# A minibinder against a bacterial HxlR family regulator

The starting design was a helical minibinder of 76 residues, modelled with its third and fourth helices against a bacterial transcriptional regulator of the HxlR family.

Target sequence: MSTHVEARFFQCPVDAGLALMAGKWKPRLLWKLYRYQTMRFGQFKRMLPDITDKMLTQQLRELEADGLITRRVYPVVPPKVEYTLSAFGKTLEPVIAAIATWGETHEQEIRSHLELHDVALQEKSS

Starting design: MSPKRRRMERDFREVLRYMREHYGAPPVSDELIEKVIESFSDDEVDNFFDFFRENKEAGDHEALFKVVTELLEQAA

Predicted starting complex, target first:
Amino acid sequence: MSTHVEARFFQCPVDAGLALMAGKWKPRLLWKLYRYQTMRFGQFKRMLPDITDKMLTQQLRELEADGLITRRVYPVVPPKVEYTLSAFGKTLEPVIAAIATWGETHEQEIRSHLELHDVALQEKSS
Amino acid sequence: MSPKRRRMERDFREVLRYMREHYGAPPVSDELIEKVIESFSDDEVDNFFDFFRENKEAGDHEALFKVVTELLEQAA
């Protein structure tokens, strides 16, 4: 679902690098797949307990549509569904790892700024 | 019945209600529903939950109907 990809991405390499994997959830979902290799919907929910079913579904379907993960449906009833990284998805590991390193390095500073955001989120959360 | 199976039954009945309301499907007896729910291993219950939650949120009602229909046919 990248309806304006070509013109926009060629203006800045950072836009291209973020196009398929940016956001609150996608890097975290990809990181779980790098670490555990195969994941099910319920496993994602247990490891990311603050994600809603709606958001997890949307994020996984977008990652699949963008070719970063593979969704396998086994021919049993009820169906078993598993997610793995595609070959293309595996190429993002150094990028996700760099994000993790930066986050670890600056965790204290990041935490202090998030506390300010939590006040705003309390006022707008539903 | 375990809490997990009670939740599966609730989700299963939600699909059945949708089939009745939007596709005119006939009602299904409580006896048949209970037979379906009791026939599963714990792993099969987990398969159903994963599948149900994802496909409900994706709006893939056809996928849900297929699975529920197959389960009812196997139990009948």

All structures and outcomes here were computed, so statements about binding describe the predicted quality of an interface, with no experiment behind them.

Helix 3 of the binder ran across target F41 and offered acidic side chains to the arginines around it: D43 and D50 to target R40, and E54 to target R61 and R71. Beside this polar patch, binder F40, F48, F51, V67 and L71 gathered around a target loop containing V77, P78 and P79.

## The acidic residues of helix 3

The first trial changed E to R at position 54 of the binder. The glutamate had rested against target F41 and R61, formed salt bridges with R61 and R71, and hydrogen bonded to Y83. The variant was predicted to bind far more weakly than the start and could not be placed reliably on the target. Bringing a positive charge up to the target's arginines was the likely problem.

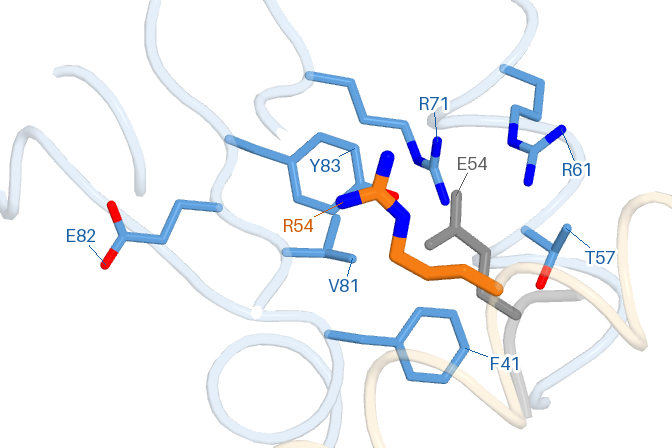
E to R at position 54, laid onto the earlier pose, with the old side chain gray, the new one orange and target residues, including R61, R71 and Y83, blue. Only one of the repeated predictions is pictured each time, with dashes for its possible hydrogen bonds; some don't hold up in repeat predictions, and the text doesn't count them.

The next trial replaced the same salt-bridging glutamate, with E to W at position 54. This was expected to hurt badly. The tryptophan lay against target R61 and R71 without the former polar bonds, and the binder shifted. Binder R7 and D43 found salt bridges to target D53 and R46, respectively, while binder N47 lost its hydrogen bond to target R40 and its packing against the prolines. The bulky ring probably did not fit the original arrangement.

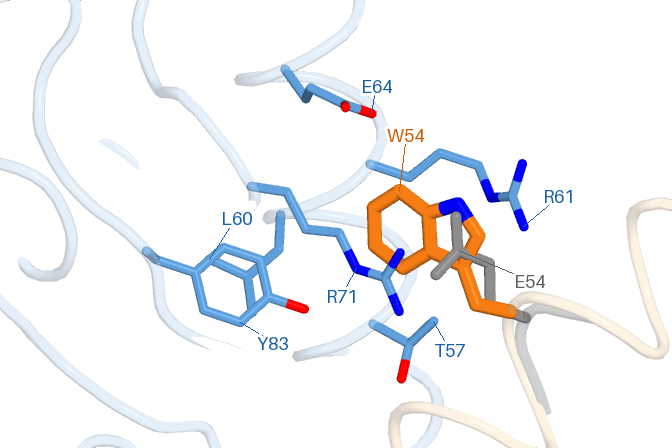
E to W at position 54, with the old binder laid onto the new pose, near target R61, R71 and Y83.

Again from the start, D to L at position 50 replaced an aspartate that paired with target R40, touched F41 and hydrogen bonded to the backbone of G42. Predicted binding was much worse, and no dependable pose emerged. Leucine has roughly the shape of aspartate but cannot make its polar bonds, which suggested that the carboxylate mattered.

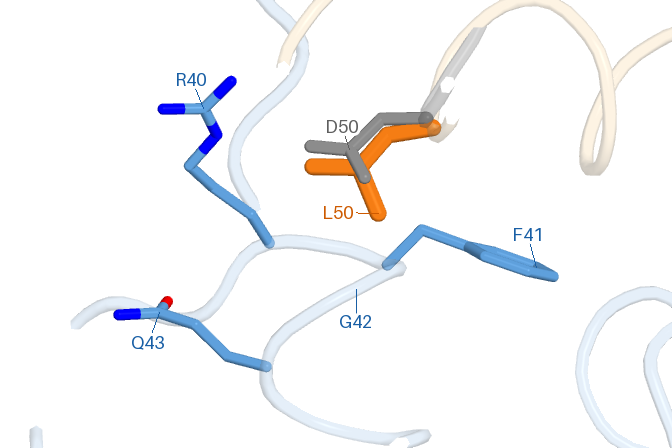
D to L at position 50, laid onto the earlier pose, beside target R40, F41 and G42.

D to F at position 50 put an aromatic ring in place of that link to target R40 and G42. It too was predicted to be very harmful, leaving the binder's placement uncertain. A larger nonpolar surface apparently could not stand in for the acid, and the start remained the best design so far.

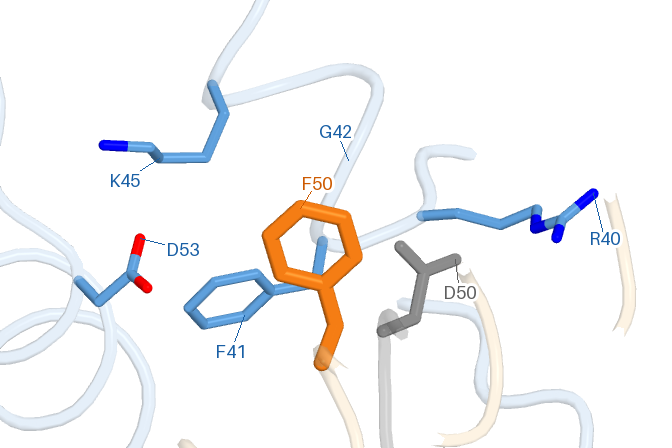
D to F at position 50, with target R40, F41, G42, K45 and D53.

## Along helix 3 and across to helix 4

One trial combined F to Y at position 51 with E to A at position 57. Binder F51 had touched target P79, while binder E57 lay against target D53, K54 and T57, close to the like charge of D53. The pair was predicted to bind more tightly and became the best design so far. Y51 reached target V81 as well as P79, and A57 kept contact with target D53 and T57. Relief of charge repulsion was a plausible reason, although this trial alone could not separate the mutations.

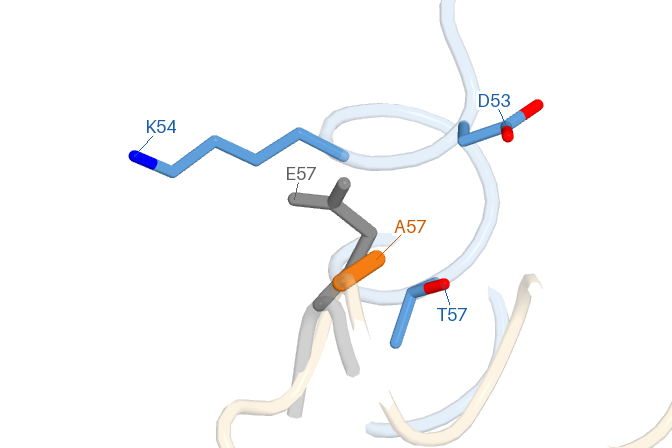
E to A at position 57, facing target D53, K54 and T57.

On that background, E to H at position 54 replaced the glutamate held by target R61, R71 and Y83. The design was predicted to bind far worse. Histidine preserved the contact with target F41 and the hydrogen bond to Y83 but no longer engaged the arginines, which probably accounted for the loss.

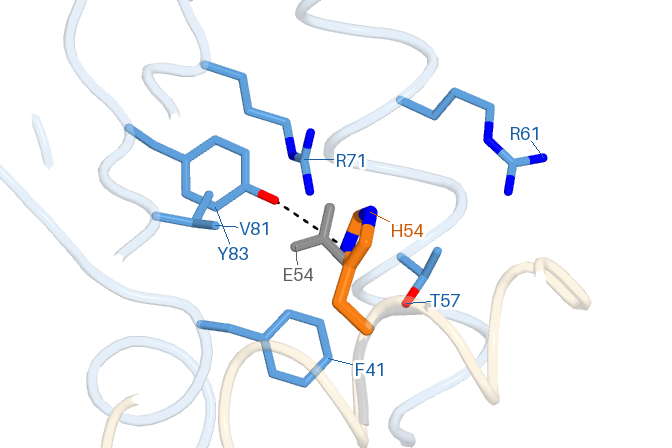
E to H at position 54, among target F41, R61, R71 and Y83.

Next came A to Q at position 57, where the alanine sat against target D53 and T57. This mutation was expected to hurt, so alanine stayed. Glutamine touched target D53, K54 and T57, much as the original glutamate had. Since it is uncharged, the result suggested that small size mattered here, beyond any effect of charge.

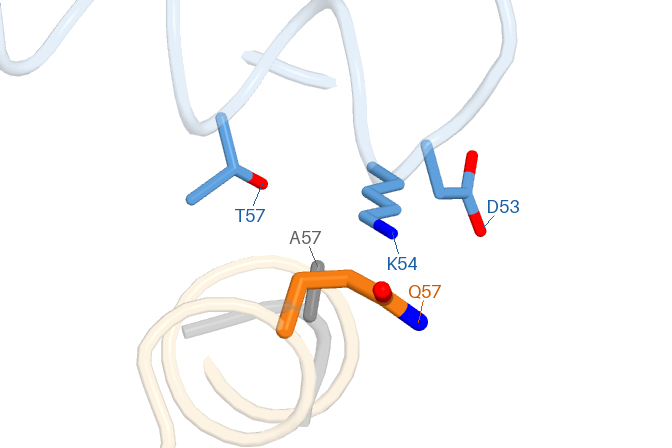
A to Q at position 57, beside target D53, K54 and T57.

On helix 4, L to Y at position 71 altered a side chain that leaned on target V77 and P78. The variant was predicted to bind much more weakly. Tyrosine touched the same residues, so the contacts did not explain the drop; its larger, rigid ring may have fitted poorly.

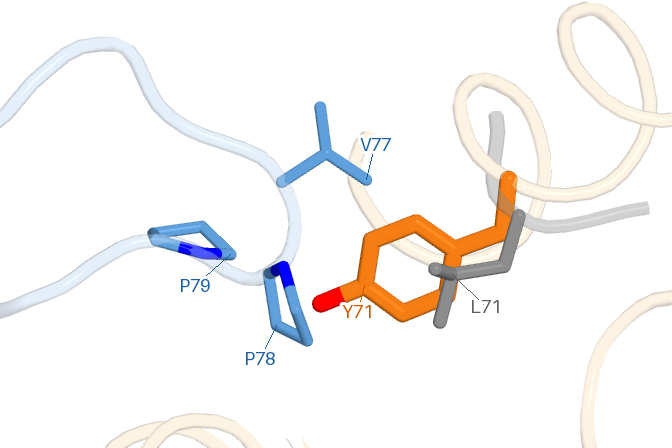
L to Y at position 71, against target V77, P78 and P79.

The following trial paired D to E at position 50 with E to F at position 54, changing the acid at target R40 and G42 together with the acid at target R61 and R71. The combination was predicted to be harmless, but offered no gain and was not kept. Binder E50 preserved the salt bridge and backbone hydrogen bond. F54 spread over target F41, T57, R61 and R71, and binder A58 gained contact with R61. Broad packing may have compensated for the lost charge at 54 in a way that tryptophan and histidine did not, though phenylalanine was never tried there without E50.

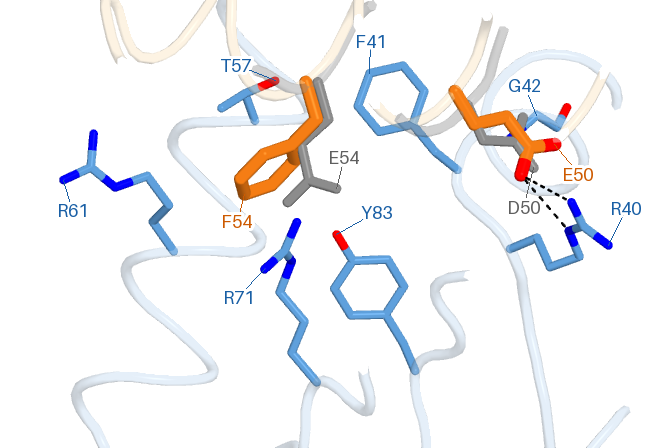
D to E at position 50 and E to F at position 54, with target R40, F41, G42, R61 and R71.

## Around the target's proline loop

D to Q at position 46 was tried with Y to M at position 51. Binder D46 had only grazed target R40, whereas Y51 covered target P79 and V81. The result was inferior by the score. Q46 made fuller contact with R40, but M51 touched only P79. Losing the aromatic ring may have been the cost, although removing an acid near an arginine could also have contributed.

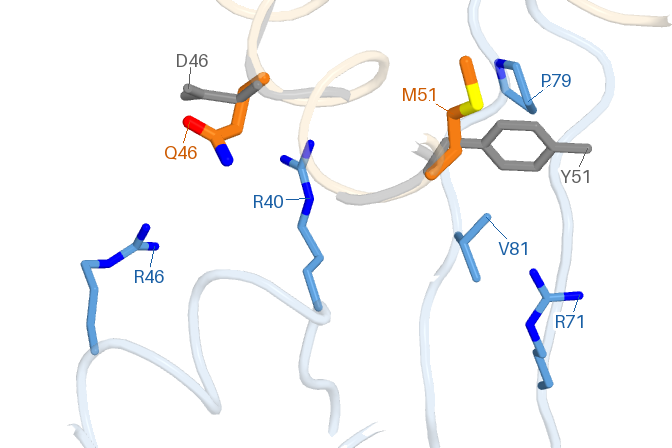
D to Q at position 46 and Y to M at position 51, with target R40, P79 and V81.

V to M at position 67 lengthened a helix 4 side chain that by then touched target P78 and P79. It was predicted to be helpful and was carried forward alongside Y51 and A57. Methionine met the same prolines, so no new partner explained the gain. Its flexible chain perhaps followed their rings more closely than branched valine could.

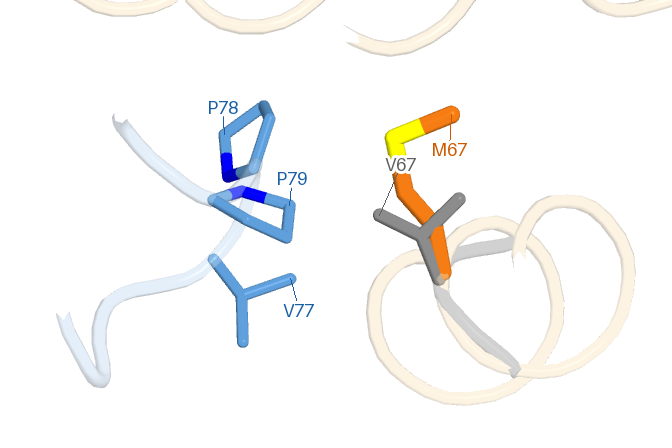
V to M at position 67, beside target V77, P78 and P79.

The next trial made Y to K at position 51 and R to L at position 53. The tyrosine had covered target P79 and V81, and the arginine had lain against target F41 and the like-charged K45 while forming a salt bridge with target D53. Binding was predicted to be far weaker, with no trustworthy pose to inspect. A charge beside the nonpolar part of the loop was a plausible liability, but the arginine's contacts were altered at the same time.

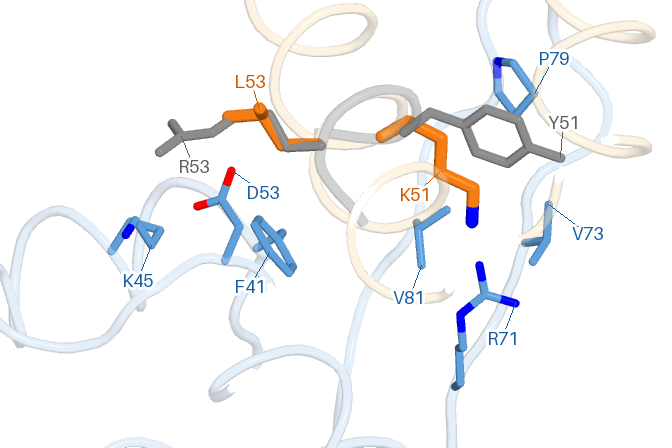
Y to K at position 51 and R to L at position 53, laid onto the earlier pose, near target F41, D53, P79 and V81.

N to E at position 47 came with Q to M at position 74. Binder N47 had hydrogen bonded to target R40 and the P78 backbone while lying along P78, P79 and K80; binder Q74 just brushed target V77. The variant was predicted to bind worse. M74 settled against V77, but E47 retained only K80, and binder E44 lost contact with P78. Glutamate cannot donate a hydrogen bond to a backbone carbonyl and may have drawn away from the prolines, though neither mutation was tested alone.

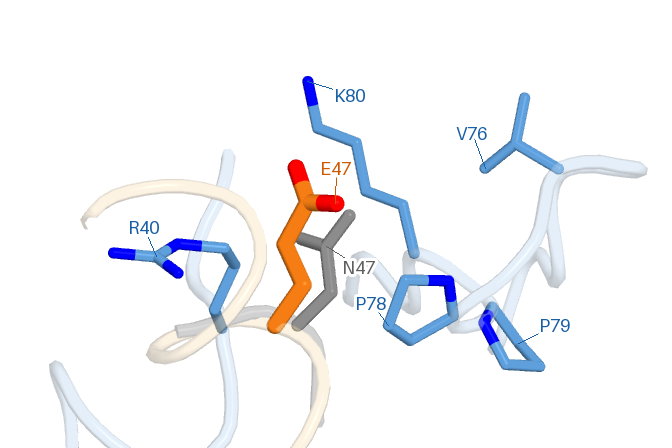
N to E at position 47, with target R40, P78, P79 and K80.

Y to F at position 51 removed the hydroxyl from the ring over target P79 and V81. Predicted binding was essentially unchanged, and tyrosine was retained. Phenylalanine now reached the same residues, suggesting that the ring was sufficient and that the earlier paired gain owed more to A57.

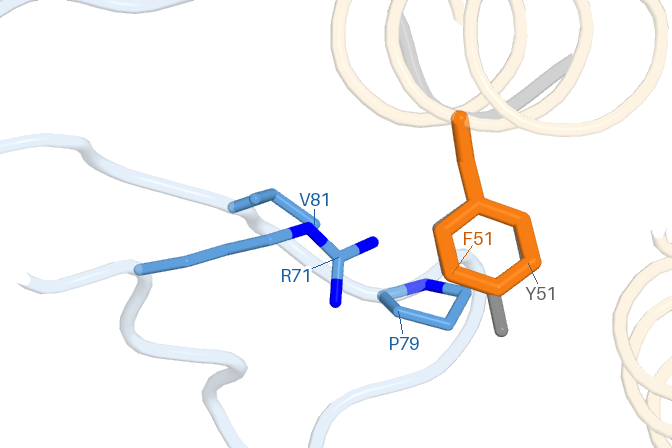
Y to F at position 51, near target R71, P79 and V81.

## The flanks and middle of the interface

E to Q at position 70 neutralized a binder residue resting on target V77. The mutation was predicted to be harmless and was not adopted. Glutamine kept that contact, which evidently had little need of a charge.

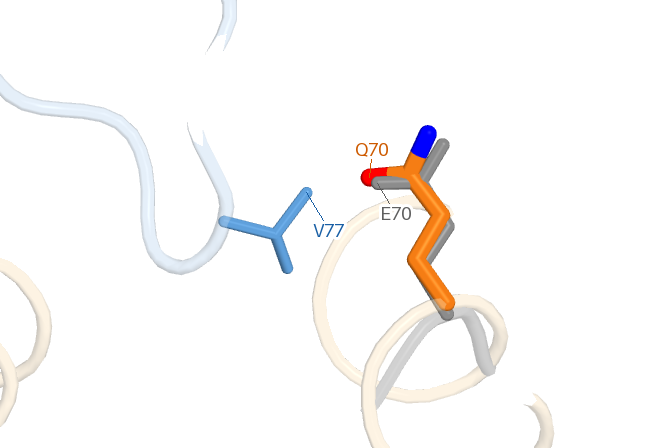
E to Q at position 70, beside target V77.

R to Y at position 53 replaced the arginine that touched target F41 and K45 and paired with target D53. This design was predicted to bind about as well, so arginine stayed. Tyrosine only skimmed F41 and D53, and binder N47 lost its hydrogen bond to the target backbone. Relief of the repulsion from K45 may have offset those losses.

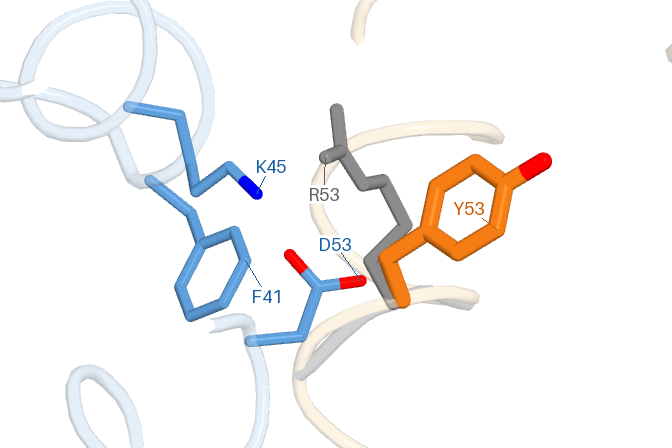
R to Y at position 53, with target F41, K45 and D53.

Another trial joined N to R at position 47 with E to M at position 70. The asparagine had linked target R40 to the proline loop, and the glutamate had touched target V77. The pair was expected neither to help nor to hurt, and was set aside. Binder R47 gave up the bond to R40 but kept the P78 backbone hydrogen bond and the packing along P78, P79 and K80, while M70 stayed on V77. Holding the loop may explain why this variant fared better than the one with E47.

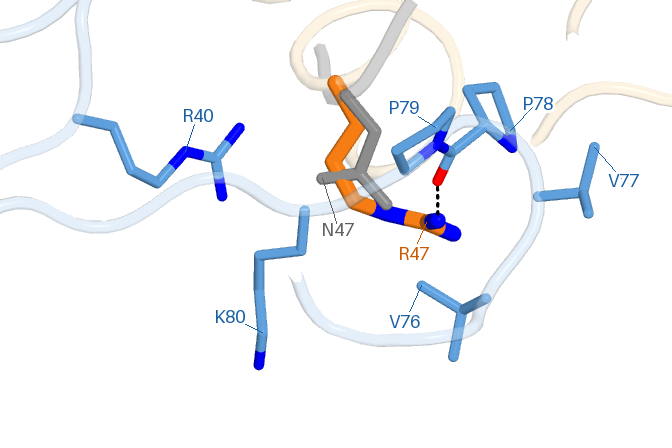
N to R at position 47, near target R40, P78, P79 and K80.

F to I at position 48 was combined with D to Y at position 50. Binder F48 had touched target P78, and D50 had engaged target R40, F41 and G42. The variant was predicted to bind far worse. I48 still met P78, but Y50 lay against target F41, G42 and K45 without the aspartate's polar bonds, and binder N47 lost its hold on the prolines. Target R46 gained a salt bridge to binder D46 but also came near the like charge of binder K4. The outcome matched the other losses of the acid at 50, although I48 may have shared the blame.

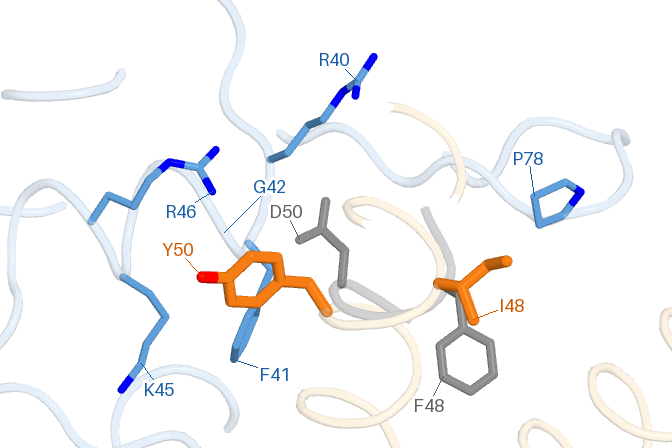
F to I at position 48 and D to Y at position 50, with target R40, F41, G42, K45 and P78.

F to L at position 40 changed a binder loop residue that rested against target P78. It was predicted to bind better and was kept. Leucine touched the same proline, so the contacts left the gain unexplained; the smaller side chain may simply have fitted more comfortably.

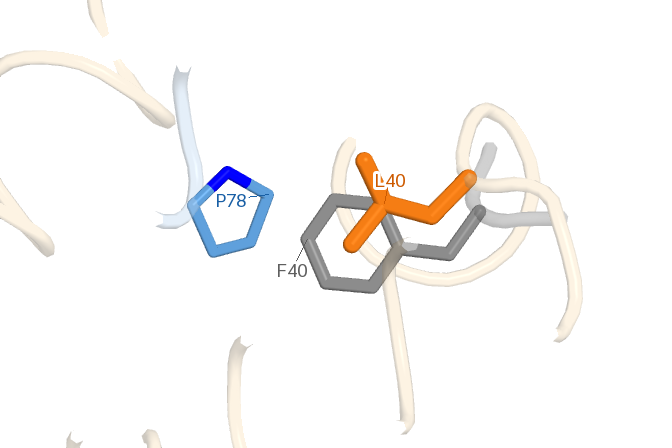
F to L at position 40, against target P78.

## The interface as a whole

The best design overall carried L40, Y51, A57 and M67. It was predicted to bind far better than the start, and its interface was modelled with confidence.

Final design: MSPKRRRMERDFREVLRYMREHYGAPPVSDELIEKVIESLSDDEVDNFFDYFRENKAAGDHEALFKMVTELLEQAA

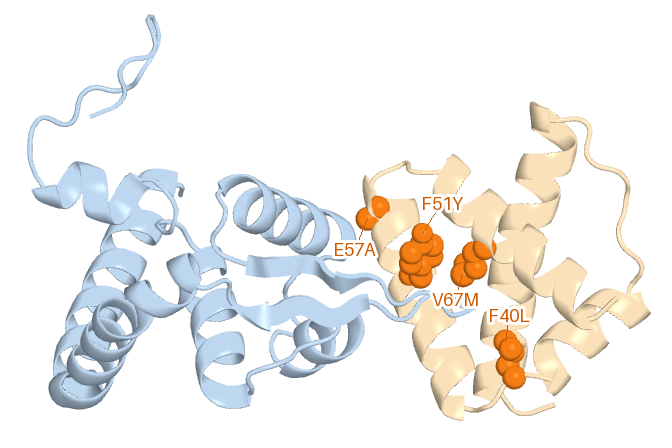
The whole final complex, with the target pale blue, the binder pale orange and the side chains that differ from the start as orange spheres.

The predictions favored an acid at binder position 50, able to meet both target R40 and the G42 backbone; every variant without one fared far worse. At position 54 they favored glutamate against target R61, R71 and Y83. Arginine, tryptophan and histidine were very costly there, while phenylalanine was tolerated in the company of E50.

Around target V77, P78, P79 and V81, they favored a largely nonpolar binder surface: leucine at 40 and 71, methionine at 67, and tyrosine or phenylalanine at 51, with F48 retained. Position 47 did best with a hydrogen bond donor that could lie along the loop, such as asparagine or arginine. Tyrosine at 71 was disfavored, as were the paired variants containing E47, M51 or K51.

Opposite target D53, the predictions preferred a small alanine at binder position 57 to longer polar side chains. Binder positions 53 and 70 were more forgiving, accepting tyrosine at the former and glutamine or, alongside R47, methionine at the latter.